# Sequence variants of a minibinder against a phage tail assembly chaperone-like protein

The target is a phage tail assembly chaperone-like domain-containing protein from Sphingomonadales.

Target sequence: MALFFSASICGFFDDGVHSVIPSDAREITRARHAELMDSASAGMLIAANENGDPVALEPPPPDDAELRRRLRAERDRLLAASDFTQLPDSPLTDELRADWAAYRQALRDLPETVTDPAAVEWPVAPA

Starting binder sequence: SSLSEAFEEYVEEYGVSILEAVEYFLDIFEENGIPEKEVRRFLLYNDGYNLFSFMRFIDFSLEQ

Computed backbone of the complex, before any changes:
Amino acid sequence: MALFFSASICGFFDDGVHSVIPSDAREITRARHAELMDSASAGMLIAANENGDPVALEPPPPDDAELRRRLRAERDRLLAASDFTQLPDSPLTDELRADWAAYRQALRDLPETVTDPAAVEWPVAPA
Amino acid sequence: SSLSEAFEEYVEEYGVSILEAVEYFLDIFEENGIPEKEVRRFLLYNDGYNLFSFMRFIDFSLEQ
Repeated sequence: MALFFSASICGFFDDGVHSVIPSDAREITRARHAELMDSASAGMLIAANENGDPVALEPPPPDDAELRRRLRAERDRLLAASDFTQLPDSPLTDELRADWAAYRQALRDLPETVTDPAAVEWPVAPA
Repeated sequence: SSLSEAFEEYVEEYGVSILEAVEYFLDIFEENGIPEKEVRRFLLYNDGYNLFSFMRFIDFSLEQ
């Protein structure tokens, strides 16, 4: 059984399982495939070079849409981490509870107010 | 194809991994002539993070 890389698919195939292998596919050793998967696990992008062979490349920097997705994900994590401050039986003082509420509101507003998602100013959680 | 686009839309709409989305789509893939064993082997060898490669795999498989 052999492994193949197809540049047109940008993907690996096993001729012991896949009934059809793309016509542009080139054989690759299992050792080389393992090296490439290790690189992918470390965050590299697998791409085809000029010969149709797989190589590991540094990924491009994230675009605006990706940065905004990351912003919302981090905002949601911070809201979840502060949910305890909103429980009705929380032992916080009224003043501290109000500070946490204001922090959480700033978090909720942030995705709509940020102009440069590469340079986000995060609200600071109360002490 | 409409199938690869439906898969992409599901992944994007629900924010799930490719591996999670595949479990939802296995019966649909099989109905369209893409055997589960071929899908799972492709995912095994391709890390499952590259949506674009997986969509091209679907489209290639449909053309066969």

The effects of each sequence change, like the structures themselves, are computed predictions rather than measurements.

## 1. Mutant p.Glu38Asp

The p.Glu38Asp mutation is predicted to be detrimental. In the starting design, Glu38 on the binder's third helix rests against target Val17 and His18 and hydrogen-bonds to His18 and to both the backbone and side chain of Ser19. Asp38 keeps only the bond to the Ser19 side chain. Aspartate has the same charge but is one methylene shorter, which suggests that reach matters here. The starting design remains the current lead.

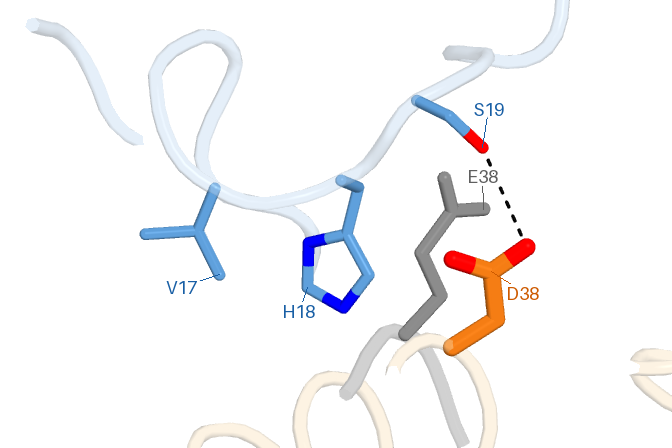
Mutation p.Glu38Asp, with the old side chain in gray, the new one in orange and target Val17, His18 and Ser19 in blue. These views use one predicted model apiece and draw its polar contacts as dashes; a bond that most other predictions lack is treated as absent in the text.

## 2. Mutant p.Phe57Thr

With p.Phe57Thr, the binder is expected to hold the target far less firmly. Phe57, on the binder's fourth helix, lies against target Phe13. The mutant cannot be placed with confidence, so its contacts are unknown. A small, polar side chain is plausibly a poor partner for the target's aromatic ring. Phe57 stays.

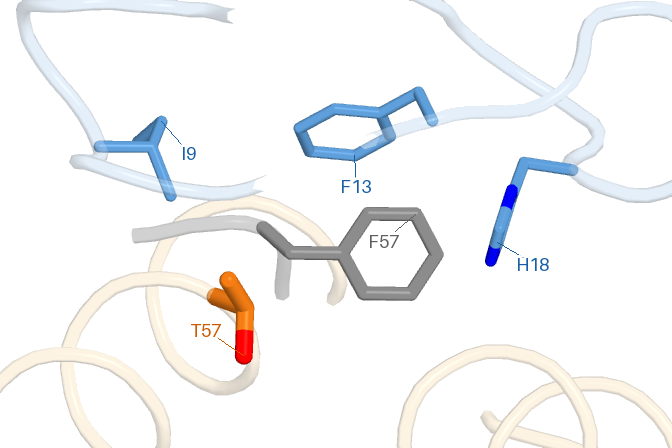
Mutation p.Phe57Thr beside target Ile9, Phe13 and His18.

## 3. Mutant p.Arg56Ile/p.Phe60Ile

The p.Arg56Ile/p.Phe60Ile mutant is modelled as a worse binder than the current lead. Both positions are on the fourth helix. Ile56 preserves the arginine's contact with target Ile9 but cannot replace its hydrogen bond to the Ser8 backbone. Binder Phe60 spans target Ile9, Phe13, Val20 and Pro22, whereas Ile60 reaches only Phe13 and Pro22. Either loss could be responsible, and neither mutation is kept.

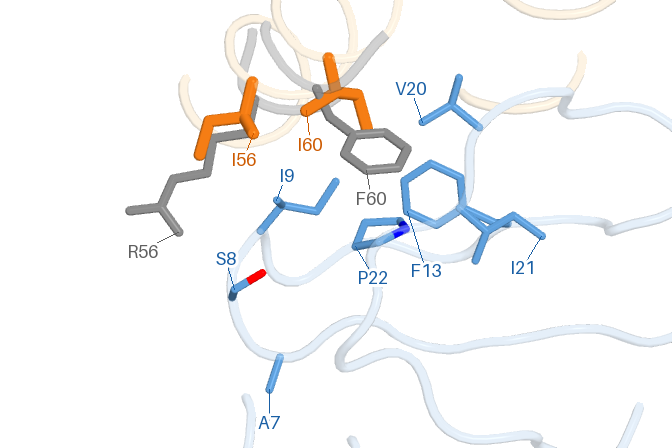
Mutations p.Arg56Ile/p.Phe60Ile with target residues including Ser8, Ile9, Phe13, Val20 and Pro22.

## 4. Mutant p.Phe60Tyr

The p.Phe60Tyr mutation undermines the predicted interaction. Tyr60 still meets target Ile9, Val20 and Pro22 but loses Phe13, and binder Glu38 gives up its contacts with target His18 and the Ser19 backbone. The added hydroxyl may be hard to accommodate on this nonpolar patch. The current lead is unchanged.

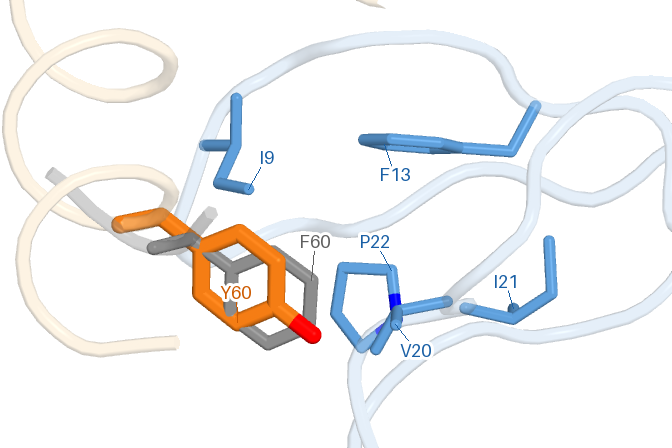
Mutation p.Phe60Tyr among target Ile9, Phe13, Val20, Ile21 and Pro22.

## 5. Mutant p.Ser2Met

After p.Ser2Met, predicted binding improves. Position 2 is on the binder's first helix, where neither serine nor methionine makes a lasting contact with the target. Elsewhere, binder Tyr45 gains packing against target Phe12 and Val17, and the backbone of binder Arg41 bonds to target His18, while binder Glu38 loses His18 and the Ser19 backbone. These mixed, indirect shifts do not clearly explain the gain. The mutant becomes the current lead.

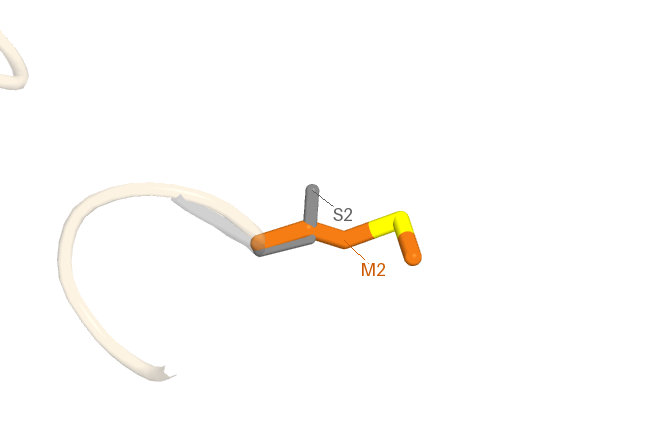
Mutation p.Ser2Met, with the old binder laid onto the new pose and no target residue near enough to draw.

## 6. Mutant p.Phe57Val

The p.Phe57Val mutation is computed to be essentially inconsequential. In the current lead, Phe57 only grazes target Ile9 and Phe13; Val57 settles against Gly11 and Phe13. Valine resembles threonine in size and shape but has a methyl in place of the hydroxyl. Although the two are tested in different backgrounds, the contrast suggests that nonpolar character matters more here than an aromatic ring. The current lead keeps Phe57.

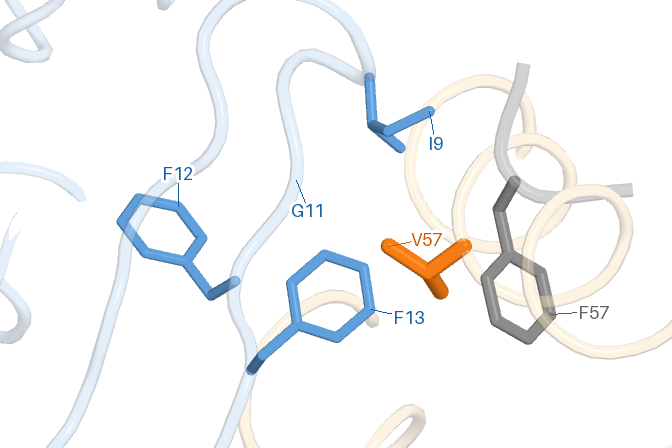
Mutation p.Phe57Val near target Ile9, Gly11, Phe12 and Phe13.

## 7. Mutant p.Glu38Asn

With p.Glu38Asn, the binder's predicted hold on the target is much weaker. Glu38 hydrogen-bonds to target Ser19, which Asn38 scarcely reaches. Asparagine is both shorter and uncharged, and either difference could make it a poorer partner for the serine hydroxyl. The mutation is dropped.

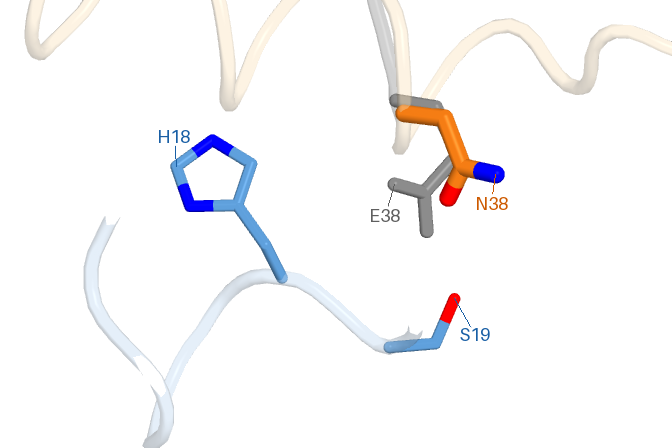
Mutation p.Glu38Asn beside target His18 and Ser19.

## 8. Mutant p.Phe42Ile

The p.Phe42Ile mutant is predicted to be a far worse binder than the current lead. From the third helix, Phe42 covers target Ile9, Gly11 and Phe13, and its backbone bonds to His18. Ile42 merely brushes His18. Glycine has no side chain, so the target strand at Gly11 probably offers a flat surface that a ring can cover and a shorter, branched group cannot. Phe42 is retained.

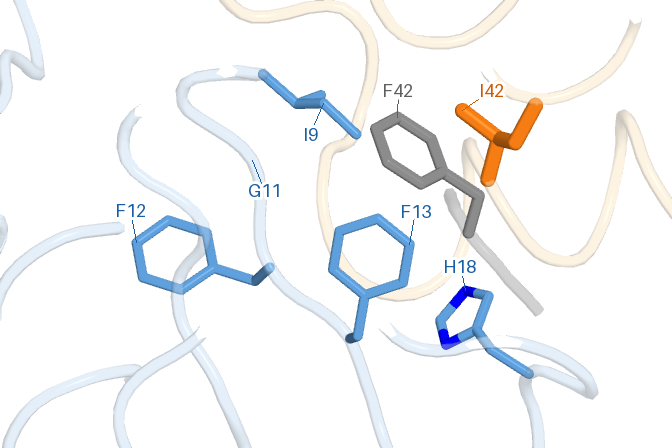
Mutation p.Phe42Ile with target Ile9, Gly11, Phe12, Phe13 and His18.

## 9. Mutant p.Ser53Tyr/p.Arg56Asn

Together, p.Ser53Tyr/p.Arg56Asn severely undermine the modelled interaction. Ser53, on the fourth helix, hydrogen-bonds to the backbone of target Ile9 and Cys10. Tyr53 still touches Cys10 but bonds to the backbone of target Ile46 instead. Asn56, like the arginine, lies against Ile9. Losing serine's close-range bonds is a plausible cause, although the two mutations are not tested separately. Neither is carried forward.

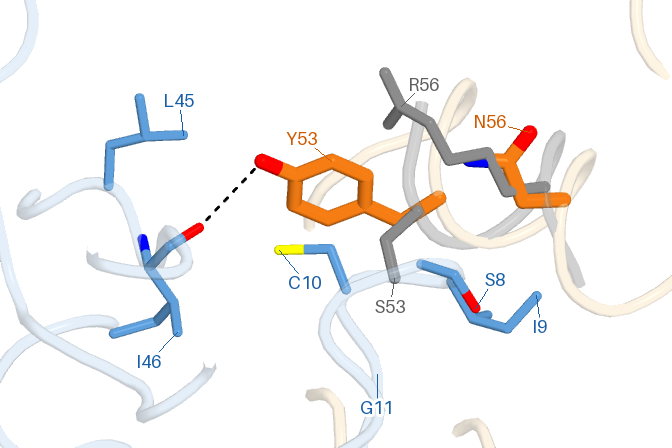
Mutations p.Ser53Tyr/p.Arg56Asn with target residues including Ser8, Ile9, Cys10 and Ile46.

## 10. Mutant p.Phe42Tyr

Computed binding improves after p.Phe42Tyr. Tyr42 preserves the ring's packing on target Ile9, Gly11 and Phe13, consistent with a preference for an aromatic group on this surface. The backbone bond to target His18 disappears and the hydroxyl shows no new hydrogen bond, so the contacts leave the advantage over phenylalanine unexplained. Tyr42 joins Met2 in the current lead.

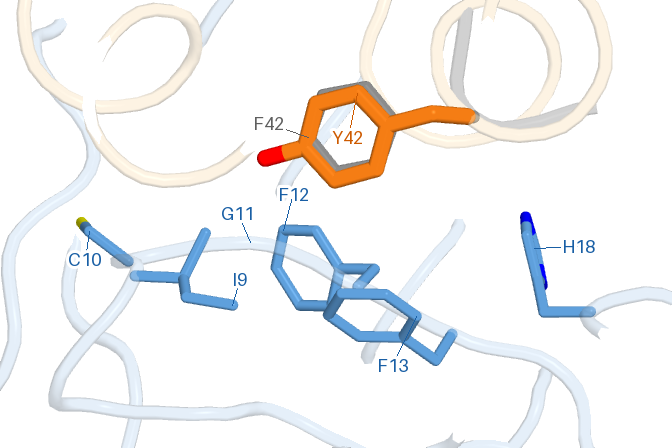
Mutation p.Phe42Tyr with target residues Ile9 through Phe13, and His18.

## 11. Mutant p.Glu38Gln

The prediction for p.Glu38Gln is that it is strongly detrimental. Gln38 hydrogen-bonds to target Ser19 just as Glu38 does, so the local contacts do not account for the result. Farther away, some contacts form and others break, including those of binder Tyr45 with target Phe12 and His18. Since glutamine keeps glutamate's length and aspartate keeps its charge, the position appears to need both properties. Glu38 stays.

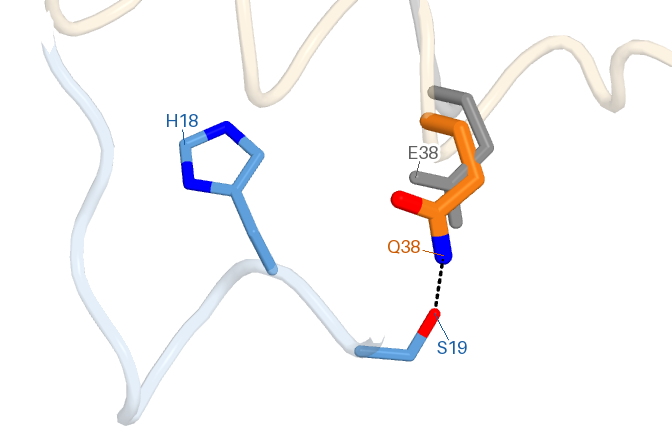
Mutation p.Glu38Gln beside target His18 and Ser19.

## 12. Mutant p.Gln64Phe

With p.Gln64Phe, the binder is expected to hold the target less firmly. Gln64, in the loop at the binder's C terminus, makes only glancing contact with target Val20, whereas Phe64 packs against it. Nothing in the contacts explains the decline, though a ring at the chain end may remain largely exposed to water. Added hydrophobic contact does not guarantee a better design, and the mutation is discarded.

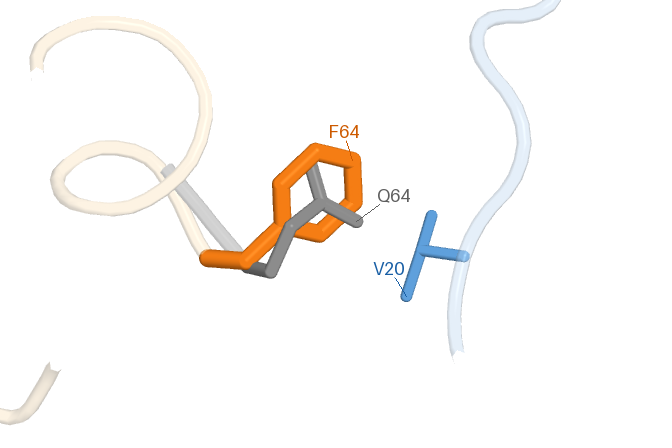
Mutation p.Gln64Phe next to target Val20.

## 13. Mutant p.Glu38Thr/p.Phe60Trp

The p.Glu38Thr/p.Phe60Trp mutant is computed to bind less well than the current lead. Thr38 loses the bond to target Ser19 and finds no steady partner. Trp60 keeps the phenylalanine's contacts with target Ile9, Val20 and Pro22 and adds Phe13 and Ile21. The earlier replacements of Glu38 make threonine a likely liability, but tryptophan's own effect cannot be separated. Both are set aside.

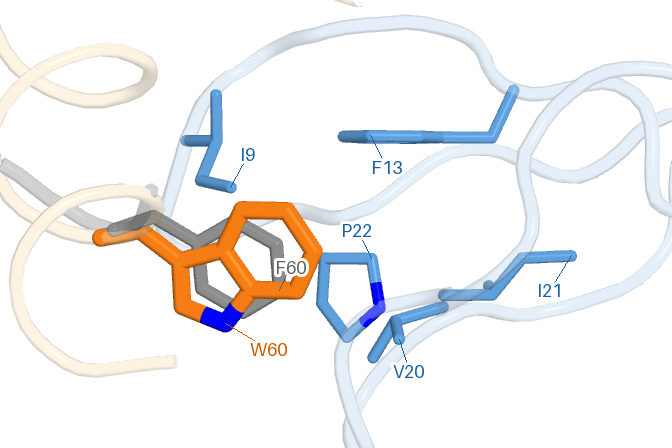
Mutation p.Phe60Trp among target Ile9, Phe13, Val20, Ile21 and Pro22, with the old binder laid onto the new pose.

## 14. Mutant p.Phe60Ile

The p.Phe60Ile mutation greatly weakens the predicted interaction. Phe60 bridges target Ile9, Val20 and Pro22, but Ile60 retains only Ile9. Binder Tyr42 also loses its packing on target Ile9 and Gly11. Isoleucine seems too compact to span this patch, and the poorer fit may loosen neighboring contacts. The current lead keeps Phe60.

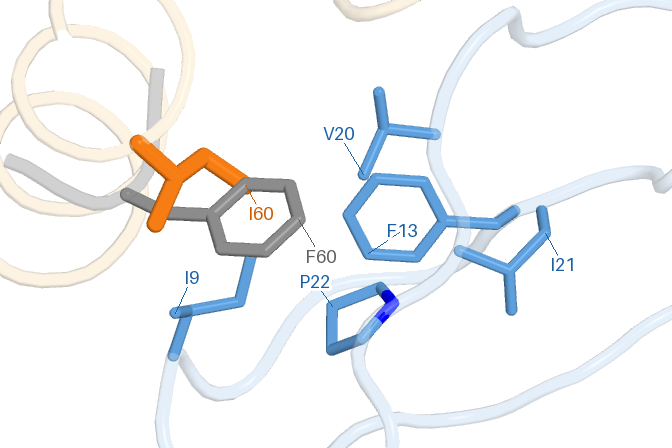
Mutation p.Phe60Ile among target Ile9, Phe13, Val20, Ile21 and Pro22.

## 15. Mutant p.Arg40Lys

After p.Arg40Lys, predicted binding is about the same. Although position 40 is on the third helix, neither residue engages the target consistently. Exchanging one long, positively charged side chain for another there presumably disturbs little. Arg40 is retained.

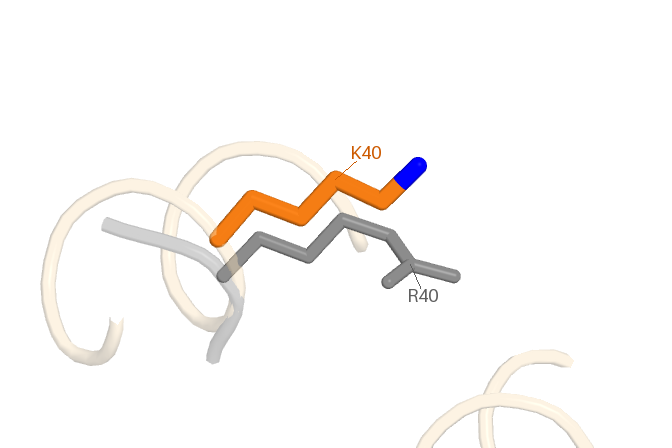
Mutation p.Arg40Lys, with no target residue near enough to draw.

## 16. Mutant p.Arg41Ala/p.Tyr45Leu

The p.Arg41Ala/p.Tyr45Leu pair is predicted to be beneficial. On the third helix, Ala41 keeps the arginine's packing against target Val17 but loses the hydrogen bonds to Val17 and His18. Leu45, one turn along, preserves the tyrosine's packing on target Leu3, Phe12 and Asp14 and its backbone bond to His33. It gains Phe13 while giving up the hydrogen bond to Asp14 and packing on Val17, His18 and His33.

Meanwhile, binder Glu38 recovers its contacts with target His18 and the Ser19 backbone. Smaller side chains may let the helix sit more favorably, but neither mutation can be credited alone. Both enter the current lead.

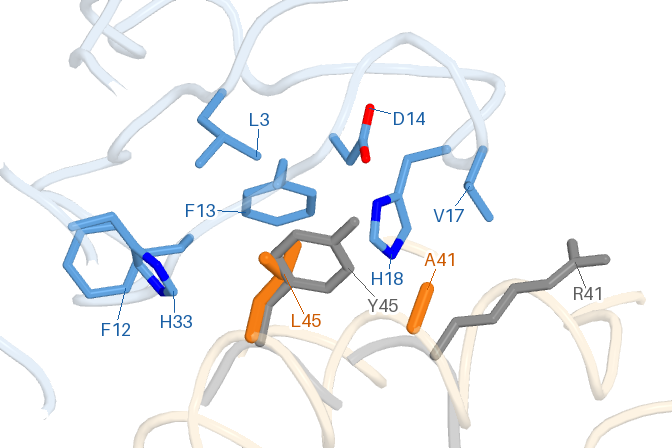
Mutations p.Arg41Ala/p.Tyr45Leu with target Leu3, Phe12, Phe13, Asp14, Val17, His18 and His33.

## 17. Mutant p.Phe57Arg

With p.Phe57Arg, the modelled binder holds the target less firmly. Phe57 now lies against target Phe13 and His18, while Arg57 contacts only Phe13. Arginine's hydrocarbon stem can supply some packing, but its charged tip probably suits this site poorly, in keeping with the nonpolar preference suggested by threonine and valine. Phe57 stays.

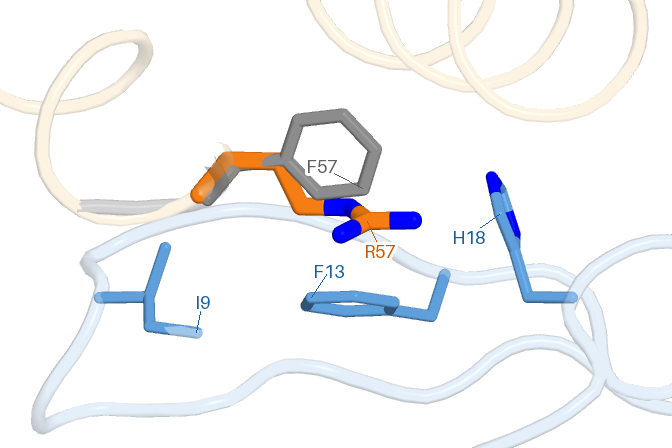
Mutation p.Phe57Arg beside target Ile9, Phe13 and His18.

## 18. Mutant p.Glu38Ala/p.Tyr42Arg

The p.Glu38Ala/p.Tyr42Arg mutant is expected to be a much worse binder than the current lead. Ala38 keeps only the bond from its backbone to target His18, losing the packing there and the bonds to Ser19. Where Tyr42 covers target Ile9, Gly11 and Phe13, Arg42 just skims Cys10, Gly11, Phe12 and His18. A polar anchor and an aromatic contact disappear together, so their shares of the decline are unknown. Neither mutation is kept.

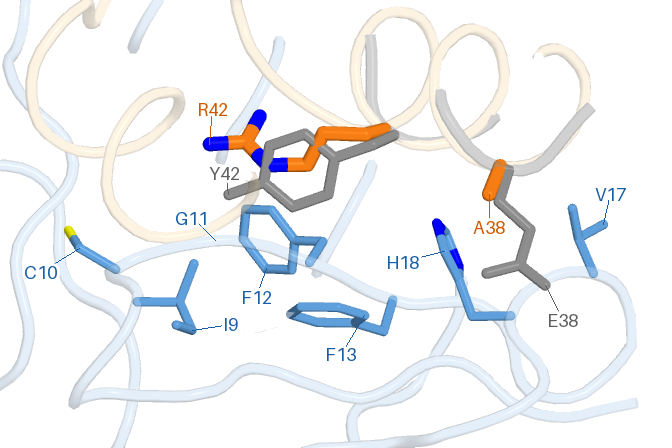
Mutations p.Glu38Ala/p.Tyr42Arg with target residues Ile9 through Phe13, Val17 and His18.

## What the target wants from a binder

The best design of the series carries p.Ser2Met/p.Arg41Ala/p.Phe42Tyr/p.Tyr45Leu. It is predicted to bind far better than the starting design, and its interface is modelled with confidence.

Final binder sequence: SMLSEAFEEYVEEYGVSILEAVEYFLDIFEENGIPEKEVRAYLLLNDGYNLFSFMRFIDFSLEQ

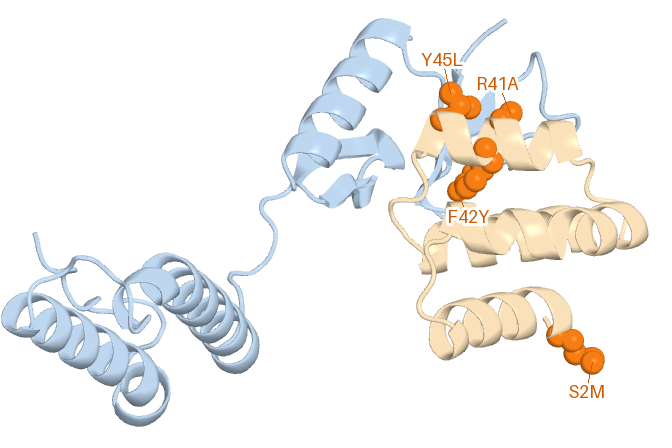
The whole final complex, with the target in pale blue, the binder in pale orange and side chains that differ from the start as orange spheres.

The predictions favor nonpolar coverage of the target surface around Ile9, Gly11 and Phe13. Binder position 42 does best with an aromatic ring, tyrosine ahead of phenylalanine. Position 57 accepts phenylalanine or valine, while position 60 favors phenylalanine, which extends the coverage to target Val20 and Pro22. Toward target Leu3, Asp14 and Val17, binder Ala41 and Leu45 are preferred as a pair over arginine and tyrosine.

Hydrogen bonds flank this packing. Binder Glu38 appears to supply the length and charge suited to the target loop at His18 and Ser19. Binder Ser53 bonds to the target backbone at Ile9 and Cys10, and binder Asn46, which is never varied, does so at Phe12. Binder Met2 is also favored, though it has no steady target contact.

The predictions disfavor replacing Glu38, putting isoleucine at 42 or 60, tyrosine at 60, a polar or charged residue at 57, or phenylalanine at 64. Arginine at 42 and tyrosine at 53 also look unfavorable, although each is seen only alongside a second mutation.